User: An arginine on one helix of the target, ribonuclease P/MRP protein subunit POP5 from Pleistophoridae, faces three acidic side chains of a 70-residue minibinder.

The target reads: MATKKVRYVIFKIESGNNTLLKMSDASLLNIFRDQMYEMYGSFGMMHFHNVCLTLFLLHNQIIVLKVPRAIKNEICSAMQQCKSIAGRNVTFNAIMAKSSIKRVRAYLKEKFEKEERLRGQR

The starting binder reads: MELSERIDYLYNLIKDIYENQKDLEKVQKVHYKFEEYVIKNADKFSEEIIKKVEDYSFKIMDMILDLMEN

Modelled complex:
């Protein structure tokens, strides 16, 4: 039995204006891969092909990456250093990490329901 | 057309694929189109359309994560 520890890291996209990050999943992952190489060289690359973009909610400015546990901290640091993508100033802030999709789903449902309640109370 | 009708169309297409095919890849493809349309037209949305988009986005997210859970 092969068990590989993974984490689902939830990132919030921060931008100075409306989010306009219109990219394919593959293009976005290539940008992150290049950042990992820039910061960590061969070490970062050795593990990066196991990184998967699980969810990309452009409108909500949310990204979920499935990452090997071993490089979670490096991925978070690399994504925080992505300050310009396709000529736009954006940052990616890790806001939560979960061990399973079920827990990601529960977290995001609660988060969005809470935000809806707050908007409705204005 | 109308922004509201196009948003409804894209959502219902996603829902149909989810309910009848359970095909994660197809759901994600149409979800990408939904997101593109929303981003392109966000400046034109009334408060009513914004609320509809938020409700639909939540439901689509739930469908995608459900399919990933198996």
């Amino acid at each position: 039995m092969a068990t590989k520890k993974v984490r689902y890291v939830i990132f919030k996209i921060e931008s100075g204006n409306n989010t306009l990050l219109k990219m394919s999943d593959a293009s976005l992952l290539n940008i992150f891969r290049d950042q990992m190489y820039e910061m960590y060289g061969s070490f970062g690359m050795m593990h990066f092909h196991n990184v998967c973009l699980t969810l990309f909610l452009l409108h909500n400015q949310i990204i979920v990456l499935k990452v090997p546990r071993a490089i979670k901290n490096e991925i978070c640091s690399a994504m925080q250093q992505c300050k310009s993508i396709a000529g736009r100033n954006v940052t990616f802030n890790a806001i939560m990490a979960k061990s399973s999709i079920k827990r990601v789903r529960a977290y995001l449902k609660e988060k969005f329901e809470k935000e809806e309640r707050l908007r409705g109370q204005r | 057309m109308e922004l509201s009708e196009r948003i409804d169309y894209l959502y219902n297409l996603i829902k149909d694929i989810y309910e009848n095919q359970k095909d994660l890849e197809k759901v994600q493809k149409v979800h990408y189109k939904f997101e593109e349309y929303v981003i392109k037209n966000a400046d034109k949305f009334s408060e009513e359309i914004i609320k509809k988009v938020e409700d639909y986005s939540f439901k689509i997210m739930d469908m995608i994560l459900d399919l990933m859970e198996n």

Expert: That is the target's Arg105. Every structure and outcome here comes from prediction, with no binding measured.

User: The first round changes binder aspartate 62 to leucine, replacing a residue that forms salt bridges with target Arg105 and Lys109. Does predicted binding drop?

Expert: Yes, it drops, and no reliable pose emerges. Leucine cannot pair with either positive charge, which probably explains the loss.

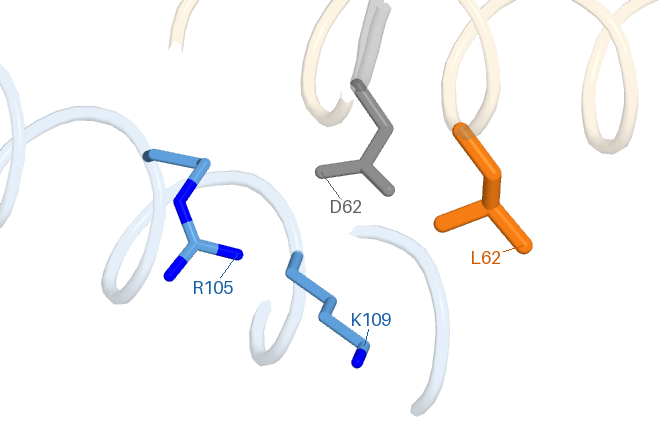
Aspartate 62 to leucine beside target Arg105 and Lys109, with the old side chain gray, the new one orange and target residues blue. Only one of the repeated predictions is pictured each time, with dashes for its possible hydrogen bonds; the discussion ignores those that don't recur across predictions.

User: What does glutamine 28 to lysine do? The glutamine only grazes target Thr54.

Expert: It has no discernible effect on predicted affinity. Lysine brushes target Leu53 and Thr54, apparently too lightly to matter here. The starting design remains the current lead.

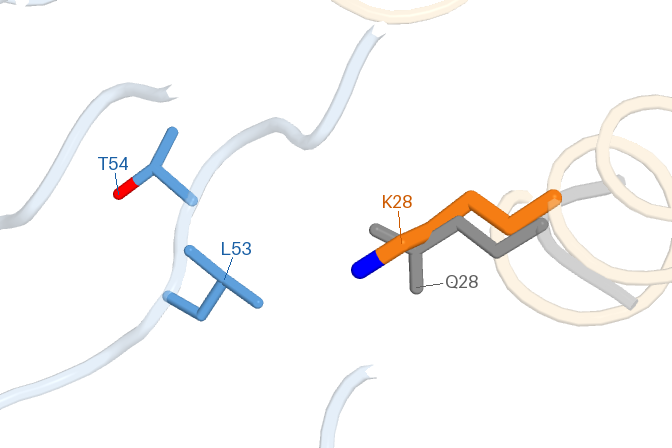
Glutamine 28 to lysine near target Leu53 and Thr54.

User: Binder Ile39 rests against target Lys22 and Leu58. Does isoleucine 39 to aspartate weaken binding?

Expert: Yes, the model says it does, and the placement becomes uncertain. Despite the nearby lysine, a charge probably sits poorly against the leucine.

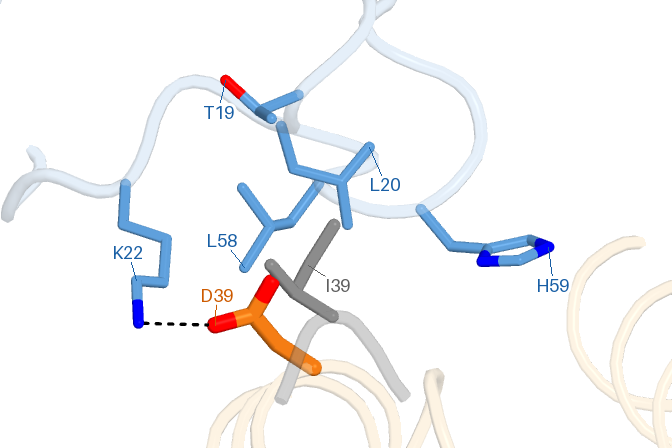
Isoleucine 39 to aspartate near target Leu20, Lys22 and Leu58.

User: Would valine 38 to histidine be worth keeping? The valine lies against target His59.

Expert: No, predicted binding declines, without a dependable pose. A larger, polar ring may fit badly where valine makes a compact nonpolar contact.

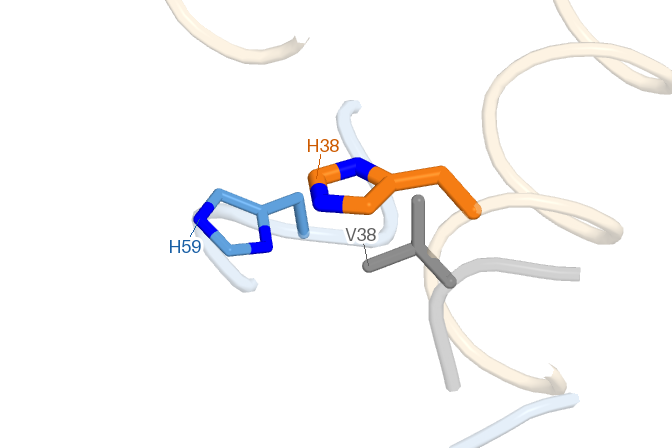
Valine 38 to histidine beside target His59.

User: Binder Leu65 contacts target Leu55, Ile101 and Arg105. Would leucine 65 to valine beat the current lead?

Expert: Probably not; they come out even, so leucine stays. The pose shifts, and valine touches target Ile101, Lys102 and Arg105 but misses Leu55. Gains elsewhere, including a salt bridge from binder Lys51 to target Glu116, may offset the losses.

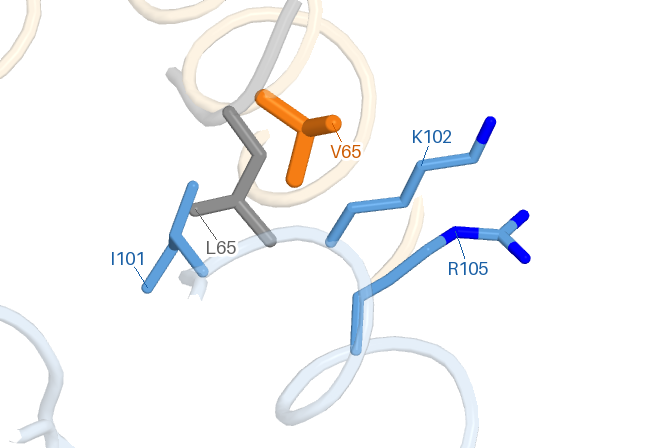
Leucine 65 to valine near target Ile101, Lys102 and Arg105, with the old binder laid onto the new pose.

User: Take glutamate 35 to lysine, phenylalanine 58 to aspartate and glutamate 69 to methionine together. Glu35 hydrogen-bonds to the target backbone at Leu58 and His59, Phe58 lies against target Lys109, Phe112 and Glu113, and Glu69 pairs with target Arg105. Is predicted binding stronger?

Expert: No, it appears far weaker, with no trustworthy pose. Hydrogen bonds, aromatic packing and a salt bridge are all at stake, so no single mutation can be blamed.

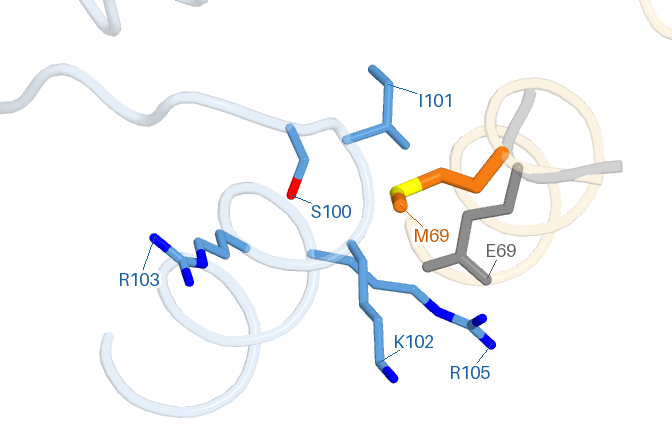
Glutamate 69 to methionine near target Lys102 and Arg105, with the variant laid onto the earlier pose.

User: Consider glutamate 69 to arginine alone. Besides pairing with Arg105, the glutamate touches target Lys102. Does binding fall?

Expert: Yes, it falls sharply in the prediction, and the pose is unresolved. Reversing the charge likely turns attraction into repulsion from both basic neighbors.

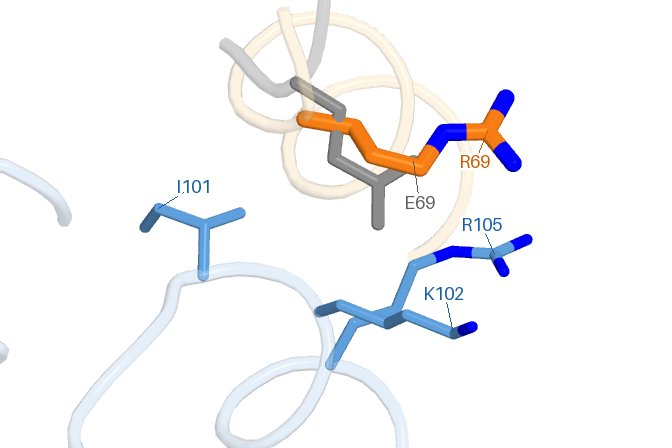
Glutamate 69 to arginine near target Ile101, Lys102 and Arg105.

User: How does valine 38 to glutamate, at the contact with target His59, affect affinity?

Expert: Predicted affinity decreases, with no secure placement. Both larger, polar replacements fare worse, suggesting that this spot suits something small and nonpolar.

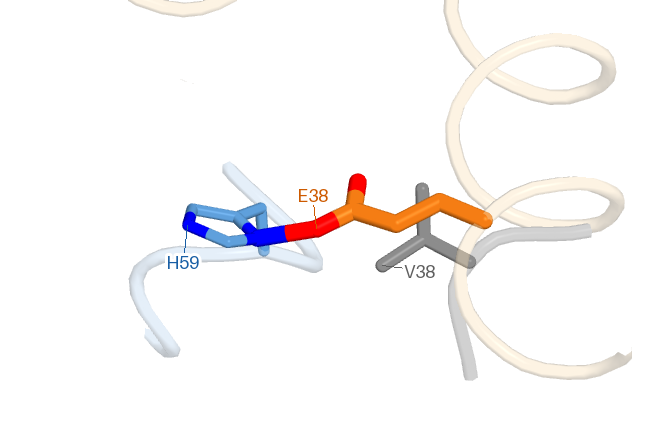
Valine 38 to glutamate beside target His59.

User: Does phenylalanine 58 to glutamate weaken binding? This is the binder's ring against target Lys109, Phe112 and Glu113.

Expert: Yes, it is predicted to, and the model cannot settle on a pose. Glutamate probably forfeits the ring's packing while bringing negative charge near Glu113.

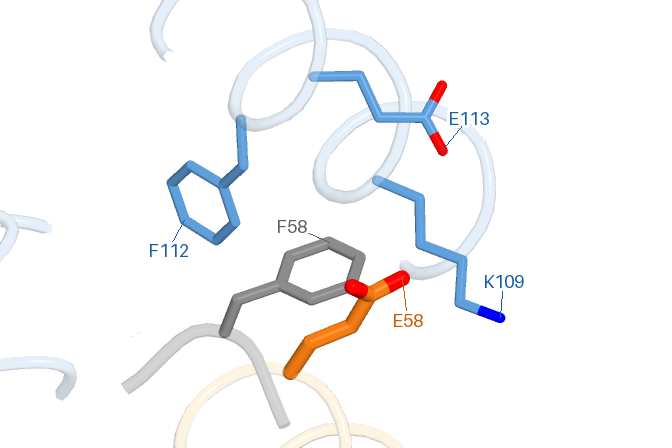
Phenylalanine 58 to glutamate near target Lys109, Phe112 and Glu113.

User: Would isoleucine 39 to phenylalanine, lysine 51 to leucine and aspartate 66 to threonine be worth adopting together? On the target, Ile39 meets Lys22 and Leu58, Lys51 skims Glu116, and Asp66 pairs with Arg105.

Expert: No, predicted binding declines steeply, leaving no credible pose. Crowding at binder position 39 or the missing salt bridge could be responsible, but this round cannot separate them.

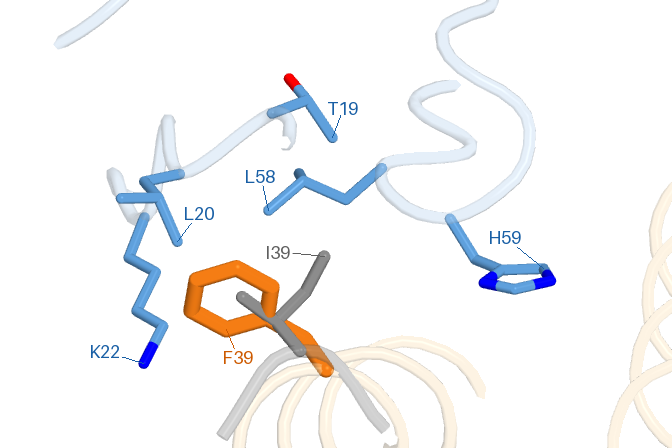
Isoleucine 39 to phenylalanine near target Lys22 and Leu58, with the variant laid onto the earlier pose.

User: Suppose we combine glutamate 54 to arginine, phenylalanine 58 to leucine and aspartate 62 to asparagine. Glu54 pairs with target Arg119, Phe58 covers target Phe112, and Asp62 bridges target Arg105 and Lys109. Would that beat the current lead?

Expert: Probably not; it is expected to fall far short, and its pose is uncertain. Removing two acids and a ring plausibly spoils both charge matching and packing, in unknown shares.

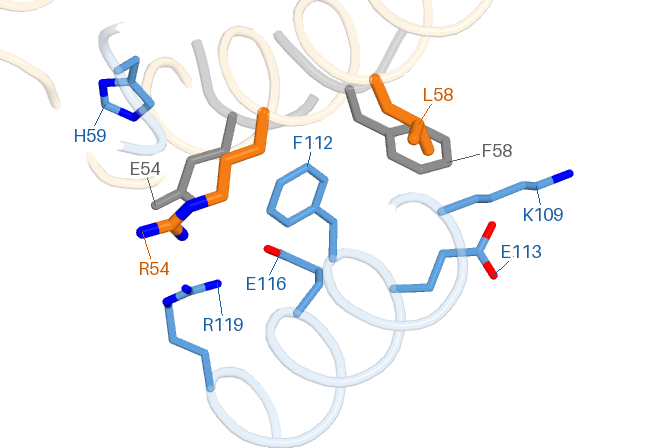
Phenylalanine 58 to leucine and glutamate 54 to arginine near target Lys109, Phe112 and Arg119.

User: What about serine 57 to threonine, methionine 61 to tryptophan and glutamate 69 to aspartate? On the target, Ser57 grazes His59 and Asn60, Met61 nestles among Leu57, Leu108 and Phe112, and Glu69 reaches Arg105. Is predicted binding stronger?

Expert: No, it appears much weaker, with no reliable pose. Tryptophan may be too bulky or aspartate too short, though neither is tested alone.

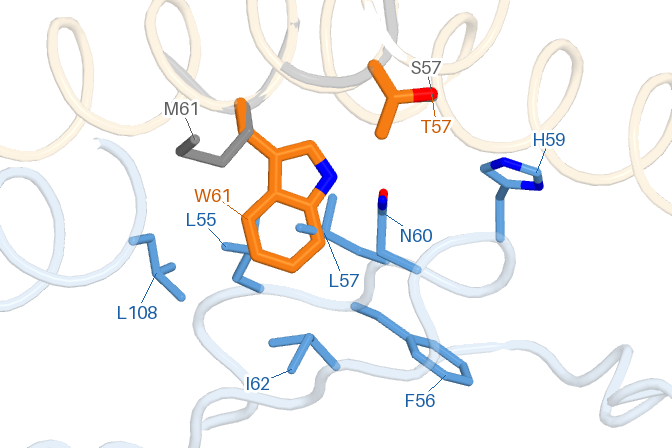
Methionine 61 to tryptophan and serine 57 to threonine near target Leu57, His59 and Leu108, with the variant laid onto the earlier pose.

User: Judge glutamate 35 to aspartate, glutamate 36 to phenylalanine and isoleucine 39 to alanine. Glu35 touches target Leu57 and bonds to the backbone of Leu58 and His59, Glu36 has no steady contact, and Ile39 meets target Lys22 and Leu58. Does predicted binding drop?

Expert: No, it climbs, and this becomes the current lead. Asp35 keeps the hydrogen bond to target Leu58, Phe36 lies against target Lys22, and Ala39 touches target Leu20, Lys22 and Leu58. Two shorter side chains and a new ring may fit this patch more snugly, but the credit belongs to the set.

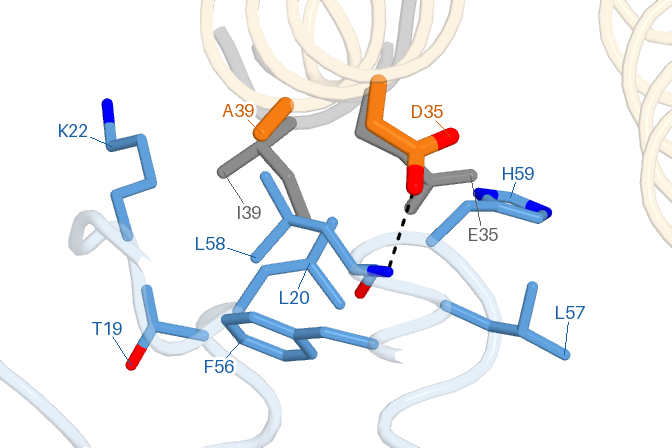
Glutamate 35 to aspartate and isoleucine 39 to alanine near target Leu20, Lys22, Leu58 and His59.

User: On that lead, what is the effect of serine 57 to isoleucine? The serine scarcely reaches target His59 and Asn60.

Expert: Predicted affinity increases greatly, making this the current lead. Isoleucine settles against His59, while binder Val53 loses that contact. A larger nonpolar side chain probably covers the histidine's ring better than serine can.

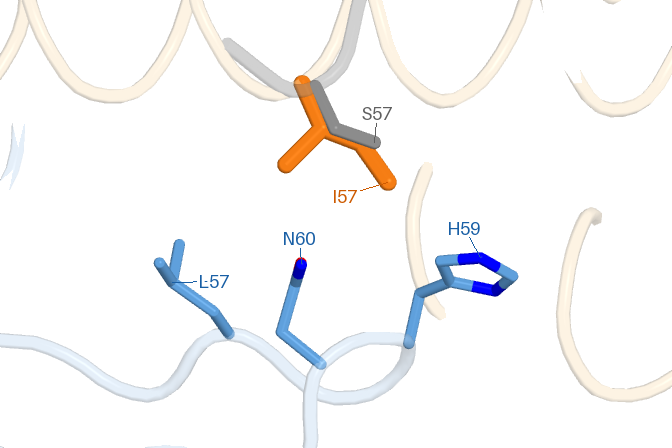
Serine 57 to isoleucine near target Leu57, His59 and Asn60.

User: Does glutamine 28 to lysine weaken this lead? The glutamine still just brushes target Thr54.

Expert: Yes, predicted binding is far weaker, so glutamine stays. Lysine again only skims target Leu53 and Thr54. Elsewhere, binder Tyr32 and Asp35 gain hydrogen bonds to the target backbone, while binder Ala39, Phe58 and Met61 each lose a contact. These changes do not clearly explain so large a drop, but a mutation's effect evidently can depend on its background.

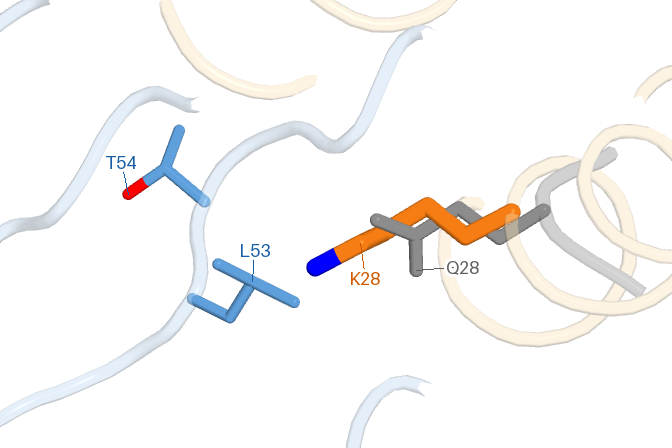
Glutamine 28 to lysine near target Leu53 and Thr54.

User: Would leucine 3 to valine be worth keeping? The leucine, in the binder's first helix, has no steady target contact.

Expert: Not especially; predicted binding barely changes. Valine makes no steady contact either, which likely explains the tie.

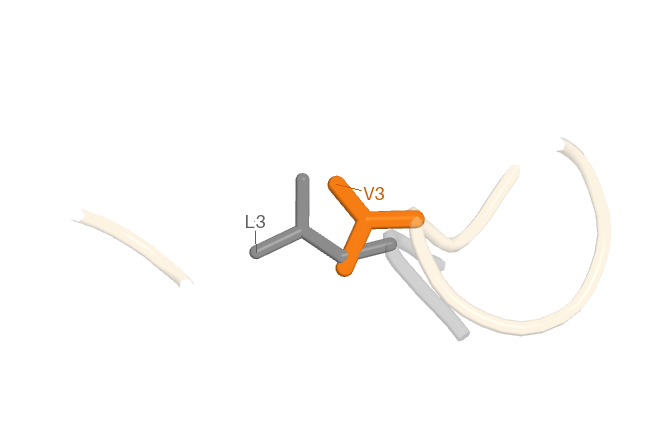
Leucine 3 to valine, with no target residue close enough to draw.

User: Which design is best overall?

Expert: The one carrying Asp35, Phe36, Ala39 and Ile57. It is predicted to bind far better than the start, with a confidently modelled interface.

Its sequence is: MELSERIDYLYNLIKDIYENQKDLEKVQKVHYKFDFYVAKNADKFSEEIIKKVEDYIFKIMDMILDLMEN

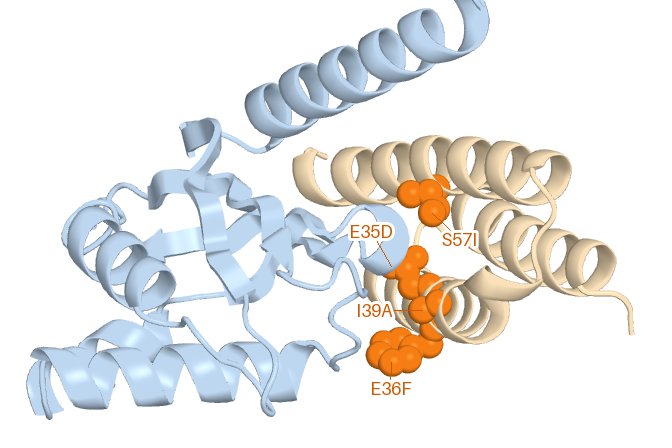
The final complex, with the target pale blue, the binder pale orange and side chains that differ from the start as orange spheres.

User: What does this target want from a binder?

Expert: The predictions favor acids facing its basic helix. Binder Asp62, Asp66 and Glu69 pair with target Arg105, Asp62 also with Lys109, and Glu54 with Arg119. Single mutations support the acids at 62 and 69.

They also favor nonpolar packing: binder Ile57 on target His59, binder Phe58 and Met61 against target Phe112, and binder Ile64, Leu65 and Met68 across target Leu55 and Ile101. Around target Lys22 and Leu58, they prefer a short acid at binder position 35, a ring at 36 and a small side chain at 39, as a group.

They disfavor acids at binder positions 38, 39 and 58, histidine at 38, leucine at 62, arginine at 69 and, in the improved design, lysine at 28.